# Nanobody contacts with a biotin/lipoyl-binding carrier protein

The target was a biotin/lipoyl-binding carrier protein from Actinomycetes.

Target sequence: MAEEVRAEIPANVLRIEVEVGQEVKAGQTLVLLESMKMEIPAVPEEPGRVARIAVAAGDVIQEGDLIAVLE

Starting nanobody, numbered sequentially along the chain: QVQLQESGGGLVQAGGSLRLSCAASGNISSLRLVGWYRQAPGKERELVASILSDDFTLYADSVKGRFTISRDNAKNTVYLQMNSLKPEDTAVYYCAAIQSRGYVLLPQDPSSYDYWGQGTQVTVSS

Computed backbone of the complex, before any changes:
């Protein structure tokens, strides 16, 4: 089952913490976001392998935007 | 239900060290983040440090290089090692945890935390 990790608030992307193909656990930081000078880790709810990273450092993203897909 | 209990506070001279402990009871398998907050008299609570379930850590700028957060999973305990203490570090220190599900964590938003400890006083004399 694919898991789509999506932004739940508007944010800037500070950095990517994982690579495509990497195995990750539930709650593992995938991407570090920033909003109103607060650092906001984005994490999956389930374990999986990173199939896609849909964002890059420096991006401005909105609520609902895709961050990553895990398979 | 998780209960959090802080320990290790006390009186210390400036330049000294203390280690705070946050012992968790109940089911901690769903905790996504444990954080240390502090509240000085007349000020709002502020995040000092947090540790995620993957050991990712975040620190307030005012404590970087002096404080270290860590976790001992076998003991269900999170630690805050505080070195090079200053009088401005004087505060009540609270352990708190996020259990809530979702794709983003808000460590610096106190309303996002599901559990809070009772607090432990740290006093740094000049």

All structures here were computed, and every effect on binding is a model's prediction rather than a measurement.

## The center of CDR3

The first candidate carried V104F in the binder's CDR3, where Val104 had packed against the target's Glu8 and Ile40 and made a backbone hydrogen bond to Glu8. The change was predicted to be strongly beneficial, and this became the running best. Phe104 kept those contacts and also reached the target's Ala7, Ile9, Leu33, Ala42 and Ile67. The ring probably filled a largely hydrophobic pocket that valine was too short to occupy.

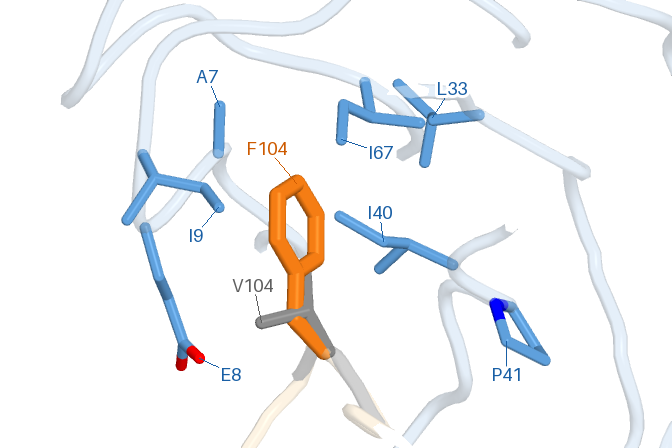
V104F near target Ala7, Glu8, Leu33, Ile40 and Ile67, with the old side chain gray, the new one orange and target residues blue. In every panel, a dashed line is a polar contact in that particular model; only those that persist from model to model count as bonds in the text.

Next door, L105Y replaced a leucine that lay against the target's Val43 and formed a backbone-to-backbone hydrogen bond with Pro41. The predicted effect was neutral, so Leu105 stayed. Tyrosine preserved both contacts, although the binder's Leu58 lost touch with Pro41. A main-chain bond can be made by either residue, which may explain the tolerance.

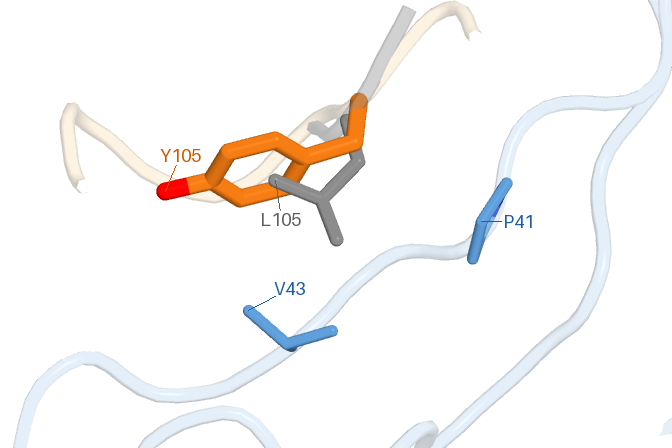
L105Y beside target Pro41 and Val43.

Y103I changed a CDR3 tyrosine that packed against the target's Glu3, Val5, Glu8 and Glu45. Tyr103 also hydrogen bonded to the target's Glu4 backbone and, through its own backbone, to Glu8 and Val43. This candidate was predicted to be strongly deleterious. Isoleucine retained much of the packing and the Val43 bond, but lost Glu3, Glu4 and the backbone bond to Glu8, as the binder's Phe104 lost its own Glu8 bond. A short, nonpolar side chain seemed poorly suited to this acidic patch.

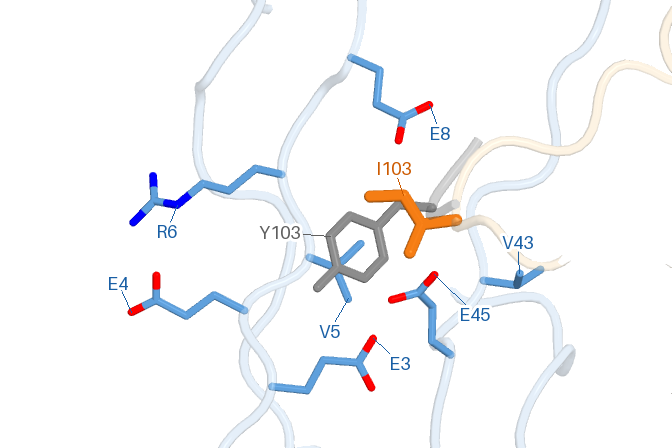
Y103I among target Glu3, Glu4, Val5, Glu8, Val43 and Glu45.

## Around the target's Pro41, Ile40 and Leu33

In the binder's CDR2, L52M altered a leucine that rested on the target's Pro41. The prediction was deleterious. Methionine still touched Pro41, so the contacts did not explain the loss, though its more flexible chain may have fitted less snugly.

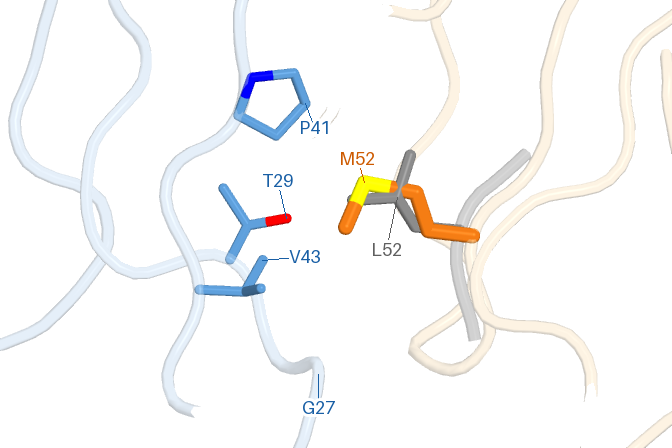
L52M near target Gly27, Thr29, Pro41 and Val43.

F104P replaced the CDR3 ring seated among the target's Leu33, Ile40, Ala42 and Ile67. It was predicted to be strongly deleterious, and no reliable binding pose emerged. Proline would leave the pocket mostly empty, and it also constrains the loop and lacks a backbone NH.

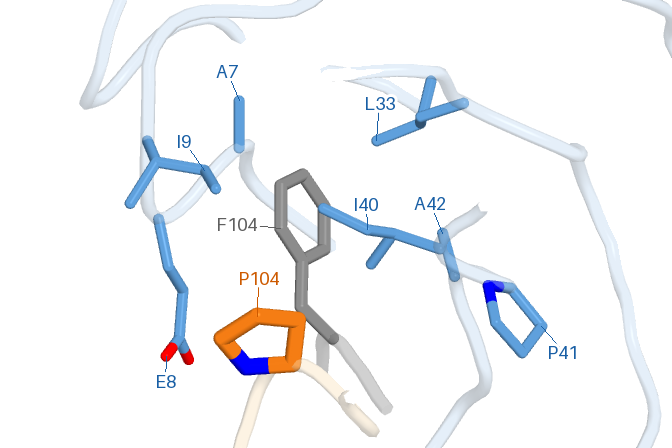
F104P near target Ala7, Glu8, Leu33, Ile40 and Ala42.

Farther along CDR3, L106K put a charge in place of a leucine that packed against the target's Ile40. The model rated this neutral, leaving the running best unchanged. Lysine gave up Ile40 and only grazed the target's Ile9, suggesting that the leucine's packing contributed little.

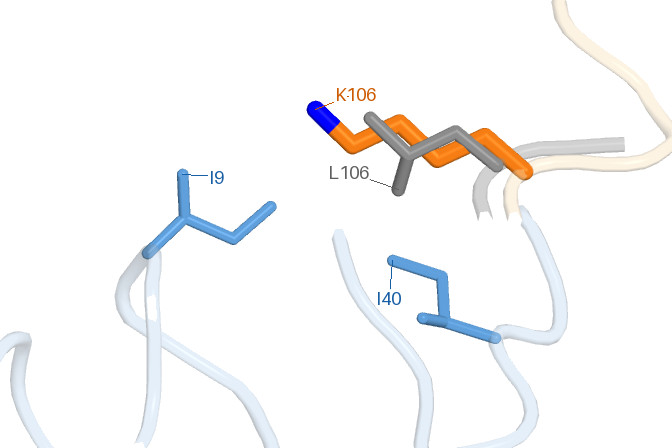
L106K with target Ile9 and Ile40.

## The CDR2 face

L52K introduced lysine where the binder's leucine met the target's Pro41. A strongly deleterious effect was predicted, and the model could not place the nanobody with confidence. Pressing a charged group against a nonpolar proline ring would plausibly be costly.

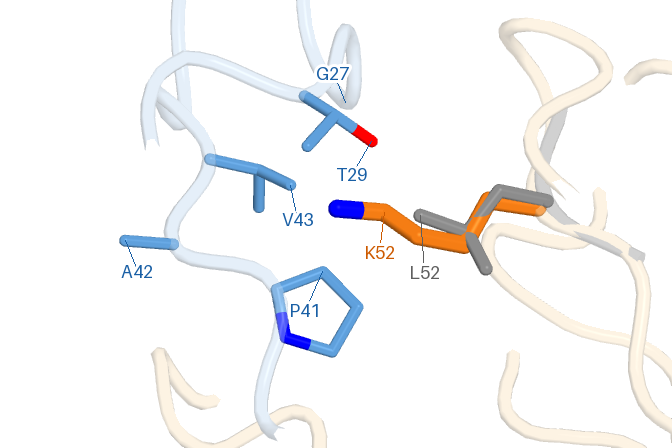
L52K laid onto the earlier design's pose, near target Thr29, Pro41 and Val43.

The next candidate, F56I, exchanged a CDR2 ring that spanned the target's Glu17, Thr29 and Leu32. It was predicted to be deleterious. Of these partners, isoleucine kept only Thr29. The binder's Ser53 gained a hydrogen bond to the target's Gly27 backbone, while the binder's Gln108 lost one to the Glu39 backbone. The ring's breadth probably mattered more than hydrophobicity alone.

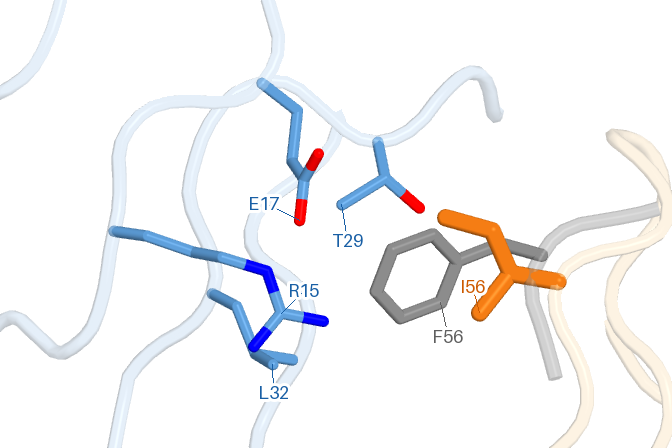
F56I near target Arg15, Glu17, Thr29 and Leu32.

L58R changed the CDR2 leucine that packed against the target's Glu39 and Pro41. For this change the prediction was strongly deleterious, with no dependable pose. Although arginine might in principle pair with Glu39, its length and charge may have clashed with the surrounding surface, which included the target's Leu32 and Arg15.

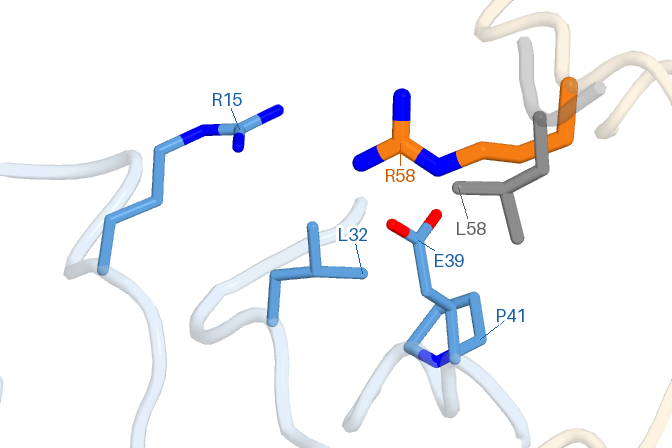
L58R near target Arg15, Leu32, Glu39 and Pro41.

## The Ile40 pocket and the Glu3–Glu45 patch

F104W enlarged the CDR3 ring that contacted the target's Ala7, Glu8, Ile9, Leu33, Ile40, Ala42 and Ile67. It was predicted to be strongly deleterious. Tryptophan touched the same residues, but the backbone bonds from binder positions 103 and 104 to Glu8 disappeared. The larger ring may have strained the fit, in a pocket that apparently suited something between valine and tryptophan in size.

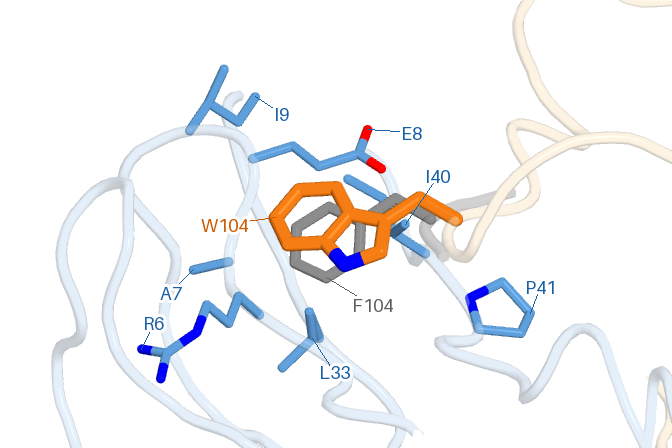
F104W near target Ala7, Glu8, Ile9, Leu33 and Ile40.

Y103K placed a positive charge where the binder's tyrosine lay across the target's Glu3, Val5, Glu8 and Glu45. The computed effect was deleterious. Lysine formed a salt bridge with Glu3 and kept the bonds to the target's Glu4 and Val43 backbones, but it lost Glu8, and the binder's Phe104 lost its Glu8 bond. Pairing with Glu3 apparently could not make up for the ring's broad packing.

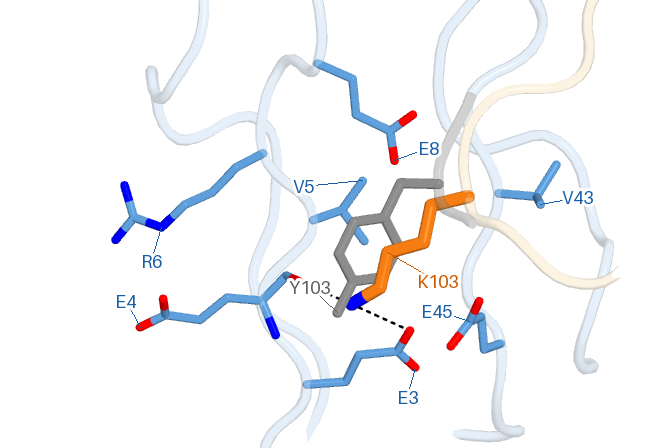
Y103K among target Glu3, Glu4, Val5, Glu8 and Glu45.

Y103R tried arginine in place of that tyrosine, with its packing across the acidic patch and its bonds to the target's Glu4, Glu8 and Val43. This was predicted to be beneficial and became the running best. Arg103 formed salt bridges with both Glu3 and Glu45, packed on Val5 and held the Val43 backbone bond. Its flat, charged tip probably linked the glutamates in a way that lysine could not.

The gain came even though the binder's Phe104 lost its packing on the target's Ala7 and Ile9 and its bond to Glu8. Loss of that bond was therefore unlikely to explain the isoleucine and lysine results by itself.

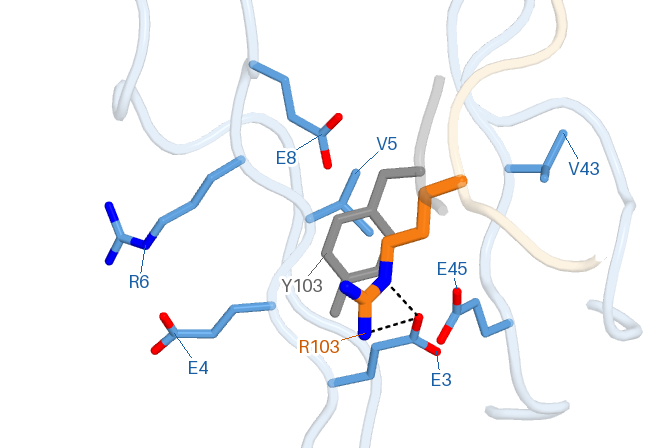
Y103R among target Glu3, Val5, Glu8, Val43 and Glu45.

## CDR2 and CDR3 along the target's Thr29 and Pro41

One candidate combined L52F in CDR2 with L105G in CDR3. Both leucines had packed against the target's Pro41, and Leu105 also bonded to its backbone. Together the changes were predicted to be strongly deleterious, and the pose became uncertain. Phenylalanine may have crowded Pro41, or glycine may have loosened the loop, but neither was tested alone.

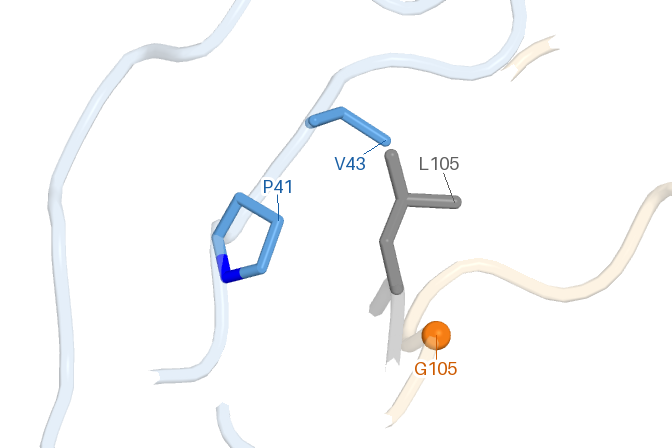
L105G beside target Pro41 and Val43.

S53T and F56P came together in CDR2, where Ser53 had only brushed the target's Gly27 and Phe56 had covered Glu17, Thr29 and Leu32. The pair was strongly deleterious in the prediction and yielded no trustworthy pose. Losing the ring was a plausible cause, given the F56I result, although a distorted loop or the threonine could also have contributed.

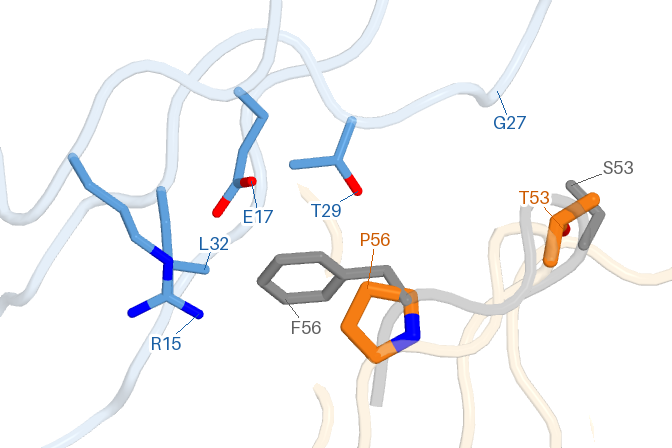
F56P and S53T near target Glu17, Gly27, Thr29 and Leu32.

## CDR3 beside the target's Val43 and Glu45

R103F replaced the binder's arginine that bridged the target's Glu3 and Glu45 and packed on Val5. It was predicted to be deleterious. Phenylalanine packed against those residues plus Arg6 and Glu8, and its backbone bonded to Glu8. The binder's Phe104 also regained the target's Ala7, Ile9 and Glu8 bond. These additions seemingly counted for less than the lost salt bridges.

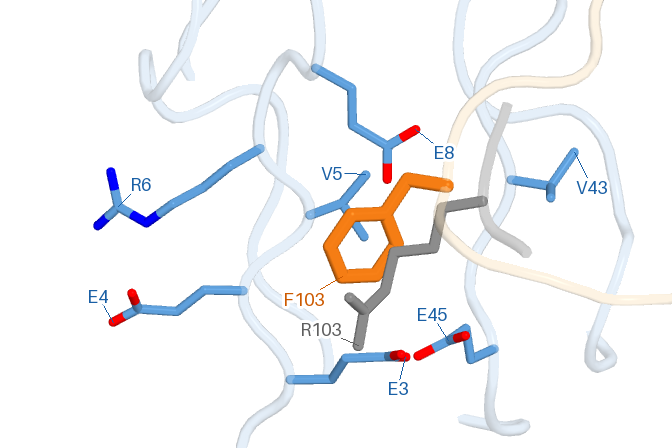
R103F among target Glu3, Val5, Arg6, Glu8 and Glu45.

R103F was then paired with L105Y, changing both the arginine between the target's Glu3 and Glu45 and the leucine on Pro41. The combination was also predicted to be deleterious. Phe103 made no salt bridges and missed Glu3, while Tyr105 kept the Pro41 backbone bond and packed on the target's Val43. The binder's Arg32 gained a bond to the target's Ala26 backbone, and Leu58 slipped off Pro41. Since R103F alone gave a similar result, the missing charge was the likely cause.

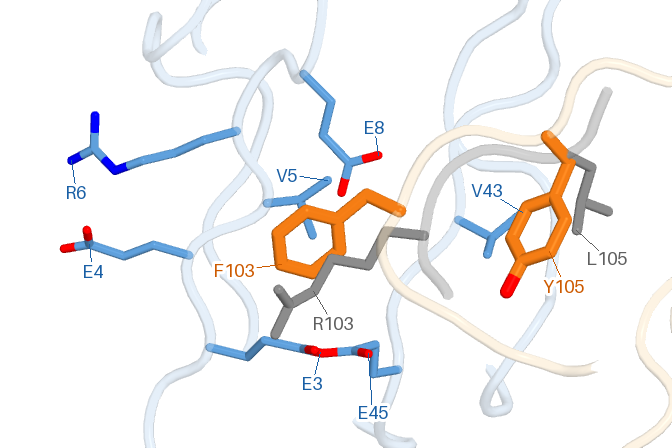
R103F and L105Y, with target Glu3, Val5, Glu8, Val43 and Glu45.

Another CDR3 candidate joined R101N with L105Y. Arg101 by then barely reached the target's Glu45, and Leu105 packed against Pro41 and bonded to its backbone. The model predicted a beneficial effect, and both changes entered the running best.

Asn101 had no persistent target contact, while Tyr105 kept the Pro41 bond and lay against Val43. The binder's Arg103 gained packing on the target's Val43, and Leu106 on Met38. The loop may have settled more closely, but neither change could be credited alone: L105Y had been neutral in an earlier background, and R101N was never isolated.

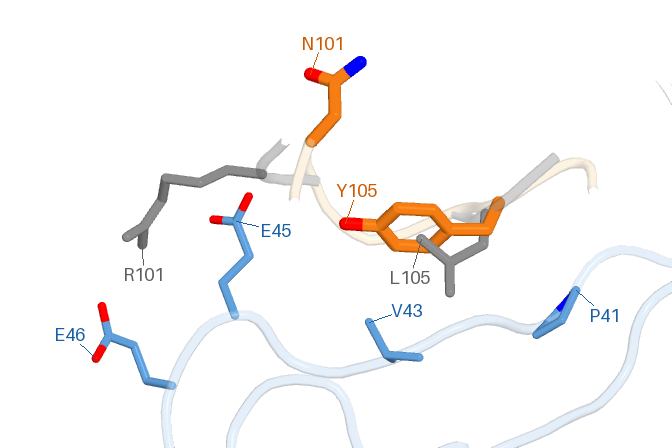
L105Y and R101N near target Pro41, Val43, Glu45 and Glu46.

L52V in CDR2 was combined with G102Y in CDR3. Leu52 had rested on the target's Pro41, and Gly102 had lightly touched Val43 and Glu45. The predicted outcome was strongly deleterious, with no confidently placed complex. Valine may have been too short for Pro41, or tyrosine too bulky for the glycine's place in the loop; their effects could not be separated.

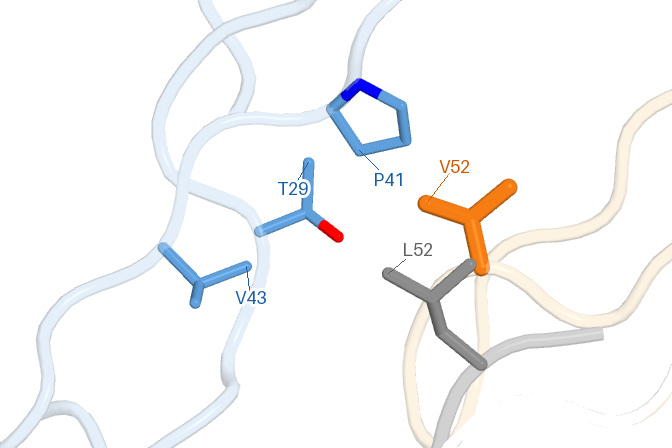
L52V laid onto the earlier design's pose, near target Thr29, Pro41 and Val43.

## The whole interface

The best design overall carried R101N, Y103R, V104F and L105Y, all in CDR3. It had a confidently modelled interface and was predicted to bind far better than the starting nanobody.

Final sequence: QVQLQESGGGLVQAGGSLRLSCAASGNISSLRLVGWYRQAPGKERELVASILSDDFTLYADSVKGRFTISRDNAKNTVYLQMNSLKPEDTAVYYCAAIQSNGRFYLPQDPSSYDYWGQGTQVTVSS

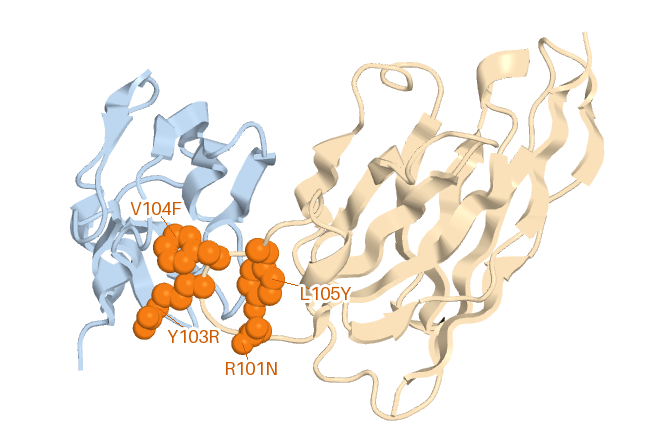
The final complex, with the target pale blue, the binder pale orange and side chains that differ from the start as orange spheres.

## What the target wants from a binder

The predictions favored phenylalanine at binder position 104, in the pocket formed by the target's Leu33, Ile40, Ala42 and Ile67. Valine, proline and tryptophan all did much less well. At binder position 103 they favored arginine, which paired with both Glu3 and Glu45 on the target; lysine, isoleucine and the aromatic rings tried did not match it.

Backbone bonds from binder positions 103 and 105 to the target's Val43 and Pro41 persisted through every accepted change. Position 105 accepted leucine or tyrosine, position 106 tolerated lysine, and position 101 needed no steady target contact.

In CDR2, the predictions favored keeping Leu52 and Leu58 against the target's Pro41, and the broad ring of Phe56 across Glu17, Thr29 and Leu32. The binder's Asp54 bonded to the target's Thr29, and its Pro107 and Gln108 touched Pro41 and Met38, but these positions were never varied. The changes to avoid, by these predictions, were positive charge at 52 or 58, a smaller side chain at 56, and anything that underfilled or overfilled the pocket at 104.